# Designing a minibinder for an acyl-CoA thioester hydrolase

The target is an acyl-CoA thioester hydrolase from Stella, or possibly one domain of it. Its binding site combines an exposed strand with neighbouring helices and loops.

Target sequence: MSDTLNDERLFAEHAGRVKPEWIDVNGHMNLAYYLLAFDQGTDTLLHRHGIGSTYTRSSNCGFFVLETHLTYERELLEGEPFRIHTHILGLDAKRLHYFHAMFHAEKGFLSATNEIMAVHVDLAVRRSVAWPGAAMASLSAMAEQHRAVPRPPQAGRSIGMERRRAA

Starting binder, 81 residues: MKKVKFKYTFELEVQYADGSSEKETGEFIVEADESDAEELQEAFAQAFLSVVKSALKAARKKSNGKPFKLRVRATPVFEVS

The binder lays its first helix across the site and pairs its third strand with the target's strand. All structures and binding outcomes here come from computation, not experiment. Each variant is made from the working design, the best so far, and compared with it. Swaps are always in the binder, and target residues are marked as such.

## 1. Positions 6 and 73

Problem: What comes of F to L at position 6 with R to K at position 73?

Solution: Predicted binding is about the same, so the starting design stays. In the first strand, the smaller leucine loses contact with target R126. In the third, lysine still rests against target E67 and avoids the like charge of target R164.

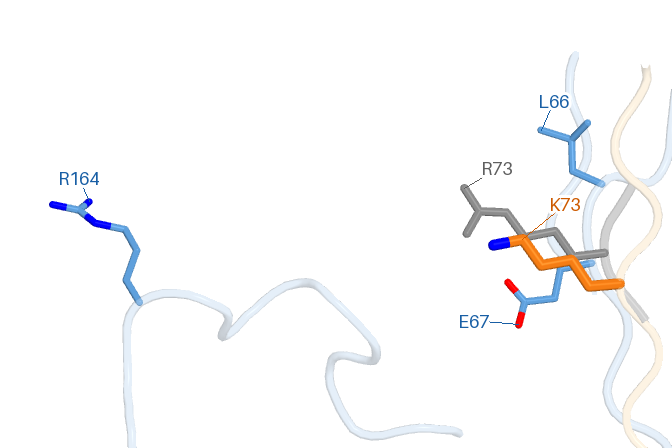
R to K at position 73 near target E67 and R164, with the old side chain gray, the new orange and target residues blue. These views use one predicted model apiece and draw its polar contacts as dashes; the description keeps to bonds found in a majority of the models.

## 2. Position 56

Problem: Does L to I at position 56 matter?

Solution: It is expected to make little difference and is dropped. Either isomer reaches from the helix to target L31 and Y72, suggesting that this hydrophobic patch tolerates different branching.

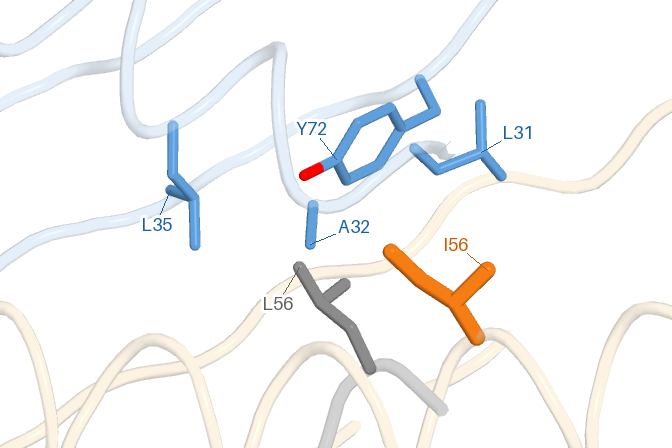
L to I at position 56, beside target L31 and Y72.

## 3. Positions 60 and 80

Problem: How about R to I at position 60 with V to Q at position 80?

Solution: Predicted binding holds level, and neither is kept. Isoleucine retains contact with target L31 but gives up arginine's salt bridge to target E75 and hydrogen bond to the target M29 backbone, so those polar links seem dispensable. Position 80 is peripheral.

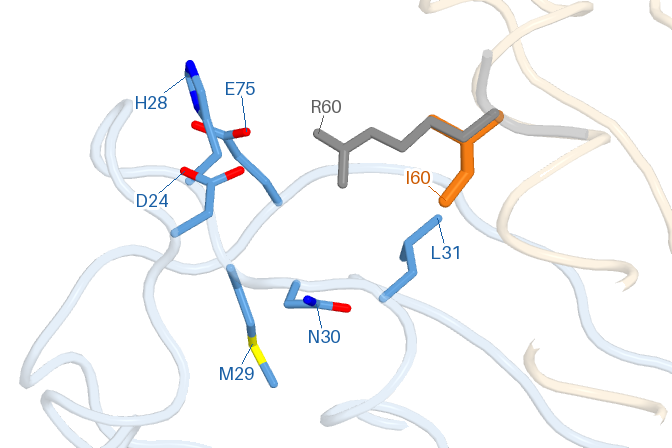
R to I at position 60, with target M29, L31 and E75.

## 4. Position 69

Problem: What does K to S at position 69 do?

Solution: It is predicted to strengthen binding and enters the working design. Lysine only grazes target L70, whereas serine sits against target T71, and binder R71 gains a hydrogen bond to target S158. A short side chain may fit more easily beside the paired strands.

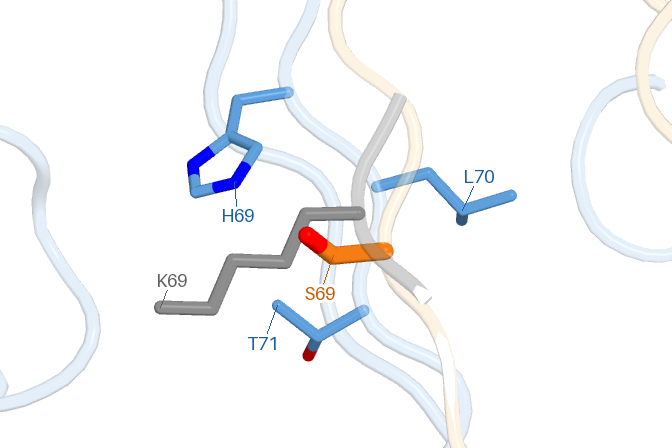
K to S at position 69, opposite target H69, L70 and T71.

## 5. Positions 34 and 41

Problem: What follows from E to A at position 34 with Q to I at position 41?

Solution: The pair is expected to hurt and is discarded. Isoleucine touches target T56 and G62 but cannot reproduce glutamine's hydrogen bond to the target F63 backbone. Binder A37 also loses its backbone bond to target N60. Loop position 34 hardly meets the target, though either swap could be responsible.

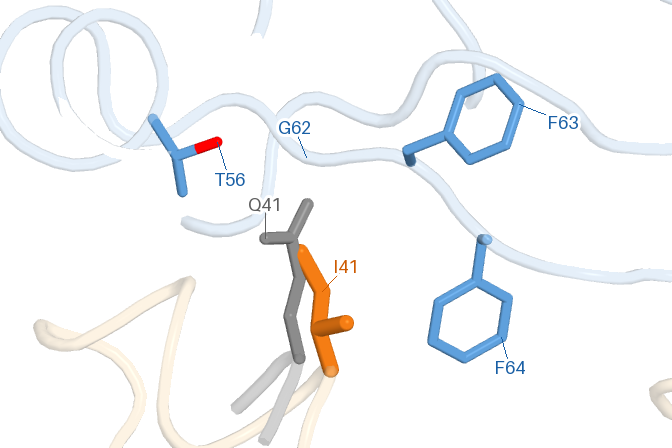
Q to I at position 41, near target T56, G62 and F63.

## 6. Positions 70 and 74

Problem: How do L to A at position 70 and A to V at position 74 fare?

Solution: Modelled binding is similar, so the working design stands. These positions keep their respective bonds to target L70 and L66. The bonds run between backbones, which probably explains the tolerance.

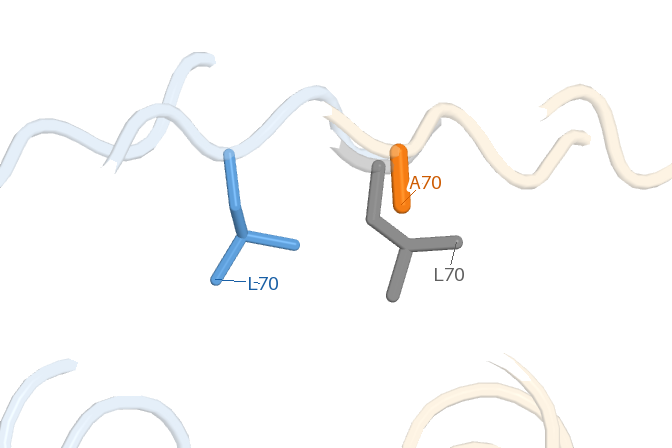
L to A at position 70, opposite target L70.

## 7. Positions 6 and 48

Problem: What if F to L at position 6 accompanies F to W at position 48?

Solution: No real change in binding is predicted, and both are dropped. The larger tryptophan spreads from target T68 to V65 and E67, while leucine largely withdraws from target R126. The effects may cancel, or both may be small.

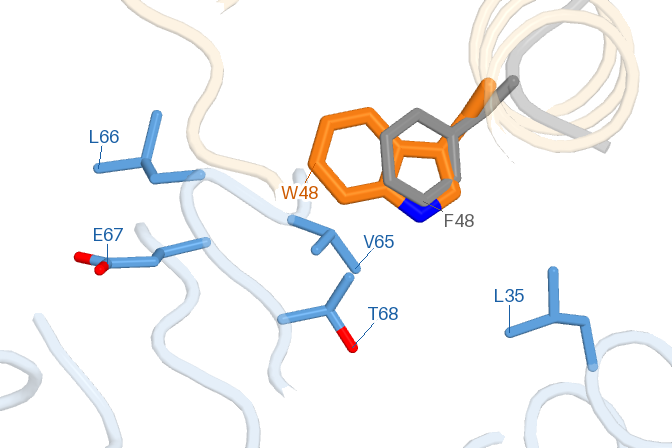
F to W at position 48, with target V65, E67 and T68.

## 8. Positions 6 and 70

Problem: What about F to W at position 6 with L to F at position 70?

Solution: This variant is expected to bind about as well and is set aside. Tryptophan adds contact with target L123 and phenylalanine with target L70, while binder V72 loses its packing against target T68. The extra bulk brings no evident net benefit.

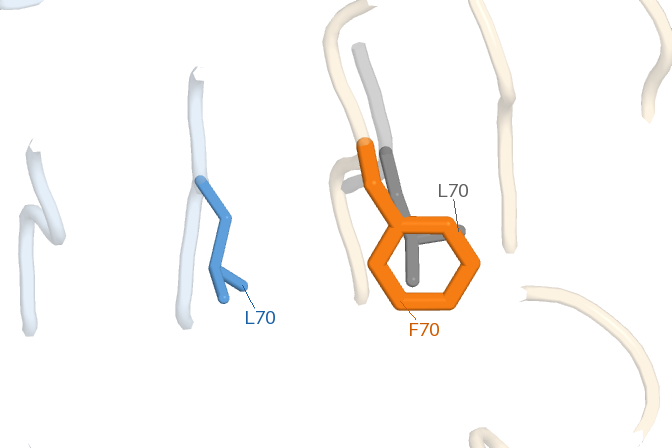
L to F at position 70, beside target L70.

## 9. Positions 6 and 76

Problem: Does F to L at position 6 with P to V at position 76 change things?

Solution: Predicted binding hardly moves, and neither carries forward. Position 6 trades target R126 for F64, and valine sits more closely against target L66, apparently an even exchange.

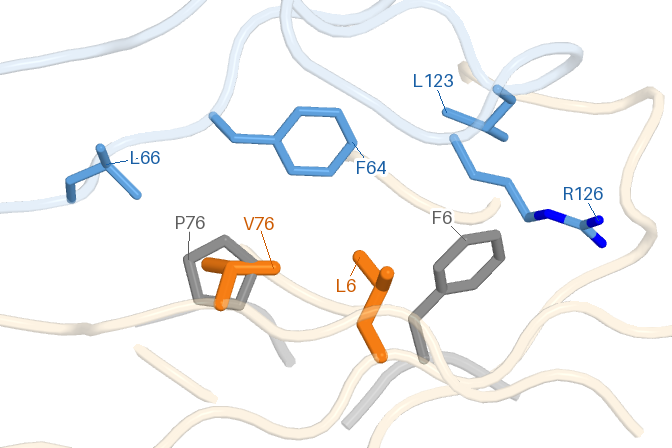
F to L at position 6 and P to V at position 76, with target F64, L66 and R126.

## 10. Positions 49 and 56

Problem: What happens with L to M at both positions 49 and 56?

Solution: The swaps are expected to be neutral and are left out. M49 keeps target L35 but loses A32, while M56 keeps target L31 and exchanges L70 for L35 and Y72. Flexible methionine seems to cover this nonpolar surface much as leucine does.

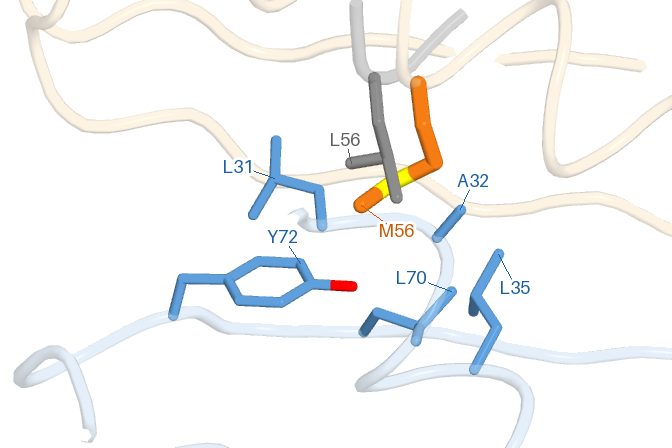
L to M at position 56, among target L31, L35 and Y72.

## 11. Position 41

Problem: How does Q to M at position 41 fare?

Solution: Computed binding is comparable, and glutamine stays. Methionine loses the hydrogen bond to the target F63 backbone but lies against target T56, G62, F63 and F64. That bond therefore looks replaceable, perhaps by the packing of a long, unbranched chain.

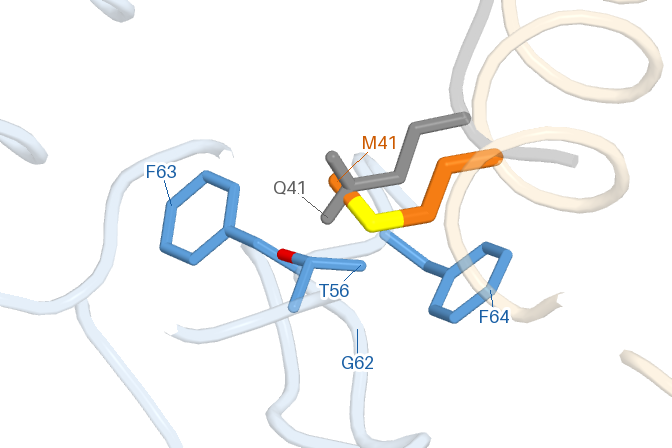
Q to M at position 41, with target T56, G62, F63 and F64.

## 12. Positions 38 and 40

Problem: What results from E to K at position 38 with L to K at position 40?

Solution: The variant is expected to be a weaker binder and is rejected. K38 replaces a salt bridge to target R57 with a likely repulsion. K40 gains a hydrogen bond to the target L123 backbone but leaves target F64. Charge reversal is a plausible cause, though it is not tested alone.

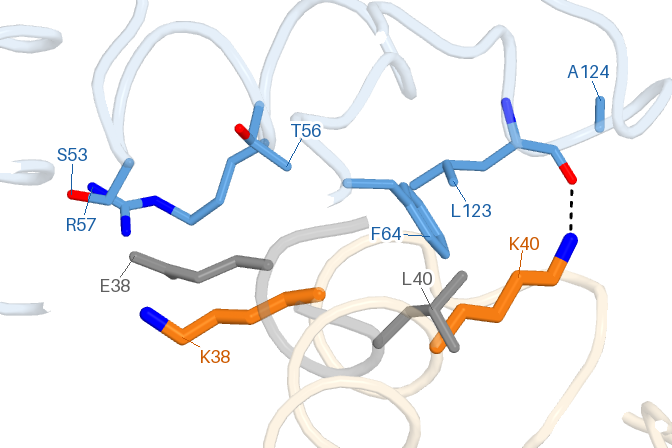
E to K at position 38 and L to K at position 40, near target R57, F64 and L123.

## 13. Positions 44 and 71

Problem: What do F to Y at position 44 and R to S at position 71 bring?

Solution: Together they are expected to help, and both join the working design. Where phenylalanine only brushes target V65, tyrosine settles against F64 and V65 and hydrogen-bonds to the V65 backbone. Serine bonds to target H69, replacing arginine's bond to target S158. Either new hydroxyl could contribute.

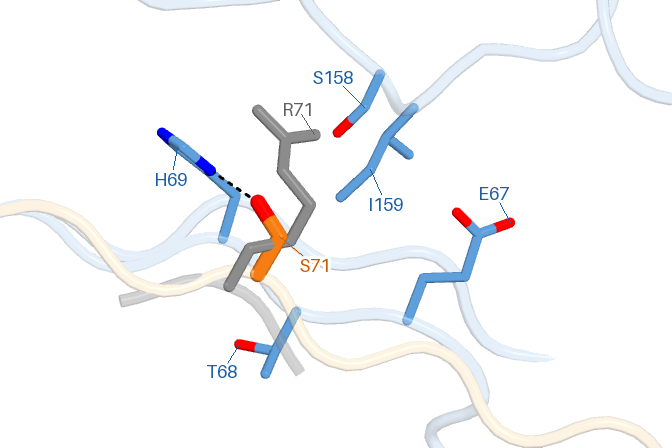
R to S at position 71, near target H69 and S158.

## 14. Positions 34 and 41

Problem: How about E to M at position 34 with Q to L at position 41?

Solution: These swaps are predicted to weaken binding and are dropped. M34 reaches target A124, but leucine forfeits the bond to the target F63 backbone, and binder A37 loses its bond to target N60. Since methionine is tolerated at 41, branched side chains may fit poorly there. Alternatively, losing E34, as in variant 5, may matter.

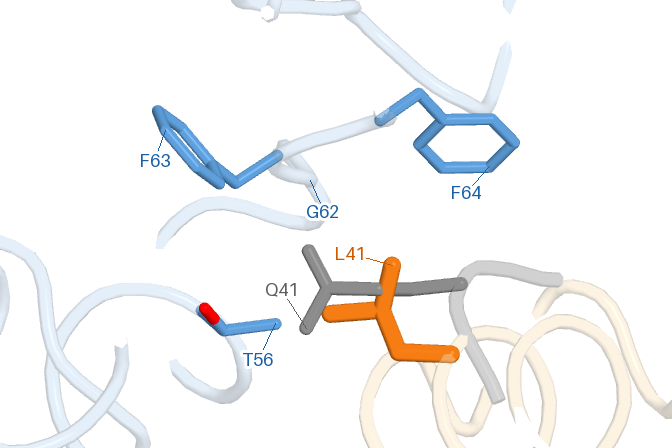
Q to L at position 41, beside target G62, F63 and F64.

## 15. Positions 37 and 57

Problem: What is the effect of A to P at position 37 with K to N at position 57?

Solution: This is expected to be a stronger binder and becomes the working design. Proline still touches target N60 and L123, although the backbone bond to N60 goes, and binder Q41 gains a bond to target T56. Position 57 has no lasting target contact either way. Proline may steady the start of the helix, but the contacts leave the gain unclear.

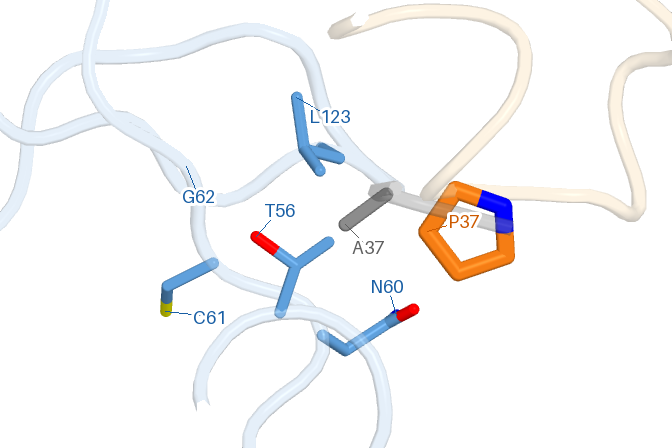
A to P at position 37, with target N60 and L123.

## 16. Positions 45 and 60

Problem: Where do A to H at position 45 and R to F at position 60 lead?

Solution: They are predicted to strengthen binding, and both are kept. Histidine reaches target D39 with a hydrogen bond, where alanine has no stable contact. Phenylalanine gives up a salt bridge, by now with target D24, and lies against target L31 and Y72. Its ring may suit that patch, but the credit cannot be divided.

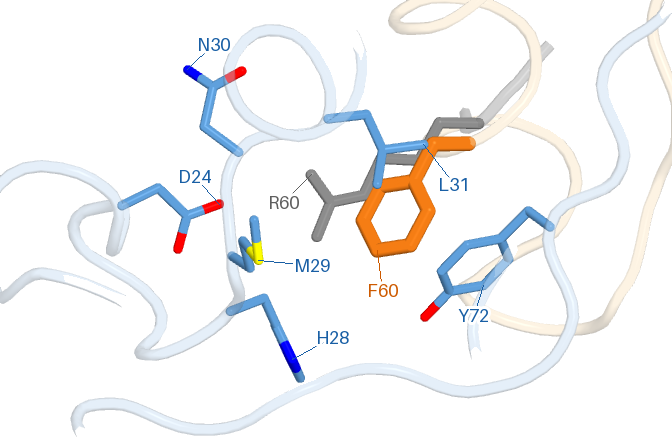
R to F at position 60, near target D24, L31 and Y72.

## 17. Position 37

Problem: Does P to L at position 37 matter?

Solution: Predicted binding is essentially unchanged, so proline remains. Leucine keeps target N60 and L123 and adds A124, suggesting that proline's rigidity is not essential.

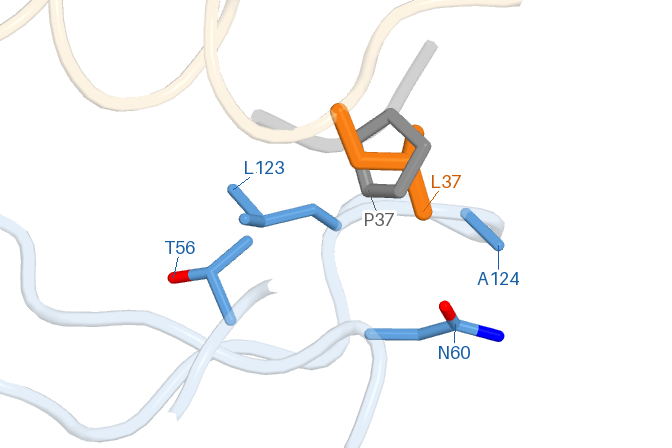
P to L at position 37, beside target N60, L123 and A124.

## 18. Positions 38 and 68

Problem: What comes of E to L at position 38 with F to P at position 68?

Solution: The pair is expected neither to help nor to hurt and is not adopted. Leucine stays against target T56 and R57 without the salt bridge. Proline, lacking an amide hydrogen, loses the backbone bond to target Y72, and most of the ring's packing goes too. Binder L56 and P67 now meet Y72 on the target, perhaps compensating.

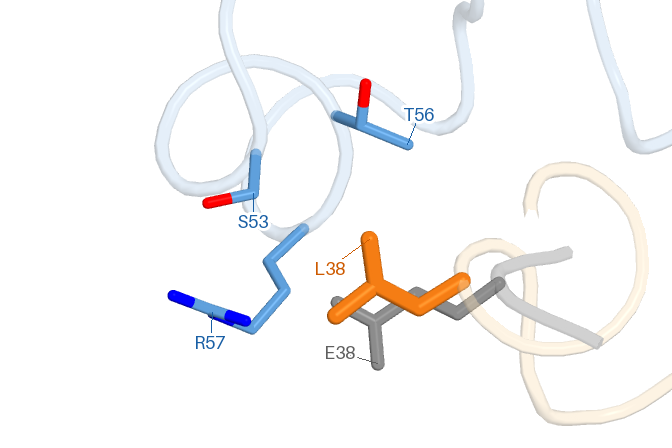
E to L at position 38, near target T56 and R57.

## What this target wants

The best design is variant 16, predicted to bind far more strongly than the start, with a confidently modelled interface. It carries P37, Y44, H45, N57, F60, S69 and S71.

Final sequence: MKKVKFKYTFELEVQYADGSSEKETGEFIVEADESDPEELQEAYHQAFLSVVKSALNAAFKKSNGKPFSLSVRATPVFEVS

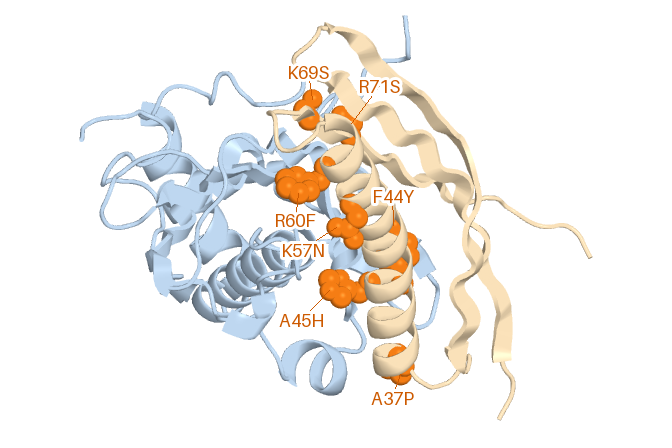
The final complex, with the target pale blue, the binder pale orange and side chains that differ from the start as orange spheres.

The predictions favor a strand whose positions 68, 70, 72 and 74 pair through the backbone with target Y72, L70, T68 and L66. Small polar side chains suit 69 and 71, though only S69 shows its benefit alone.

Along the helix, they favor hydrophobic residues at 52, 56 and 60 over target L31, L35 and Y72, an aromatic at 48, and nonpolar residues at 37 and 40 beside target L123. Hydrogen bonds complete this face, from Q41 and Y44 to the target backbone and from H45 to target D39.

They argue against lysines at 38 and 40 together, which put a positive charge by target R57, and against a branched hydrophobic residue at 41 combined with loss of E34. Extra bulk at 6, 48 or 70 brings no predicted gain in the combinations tried.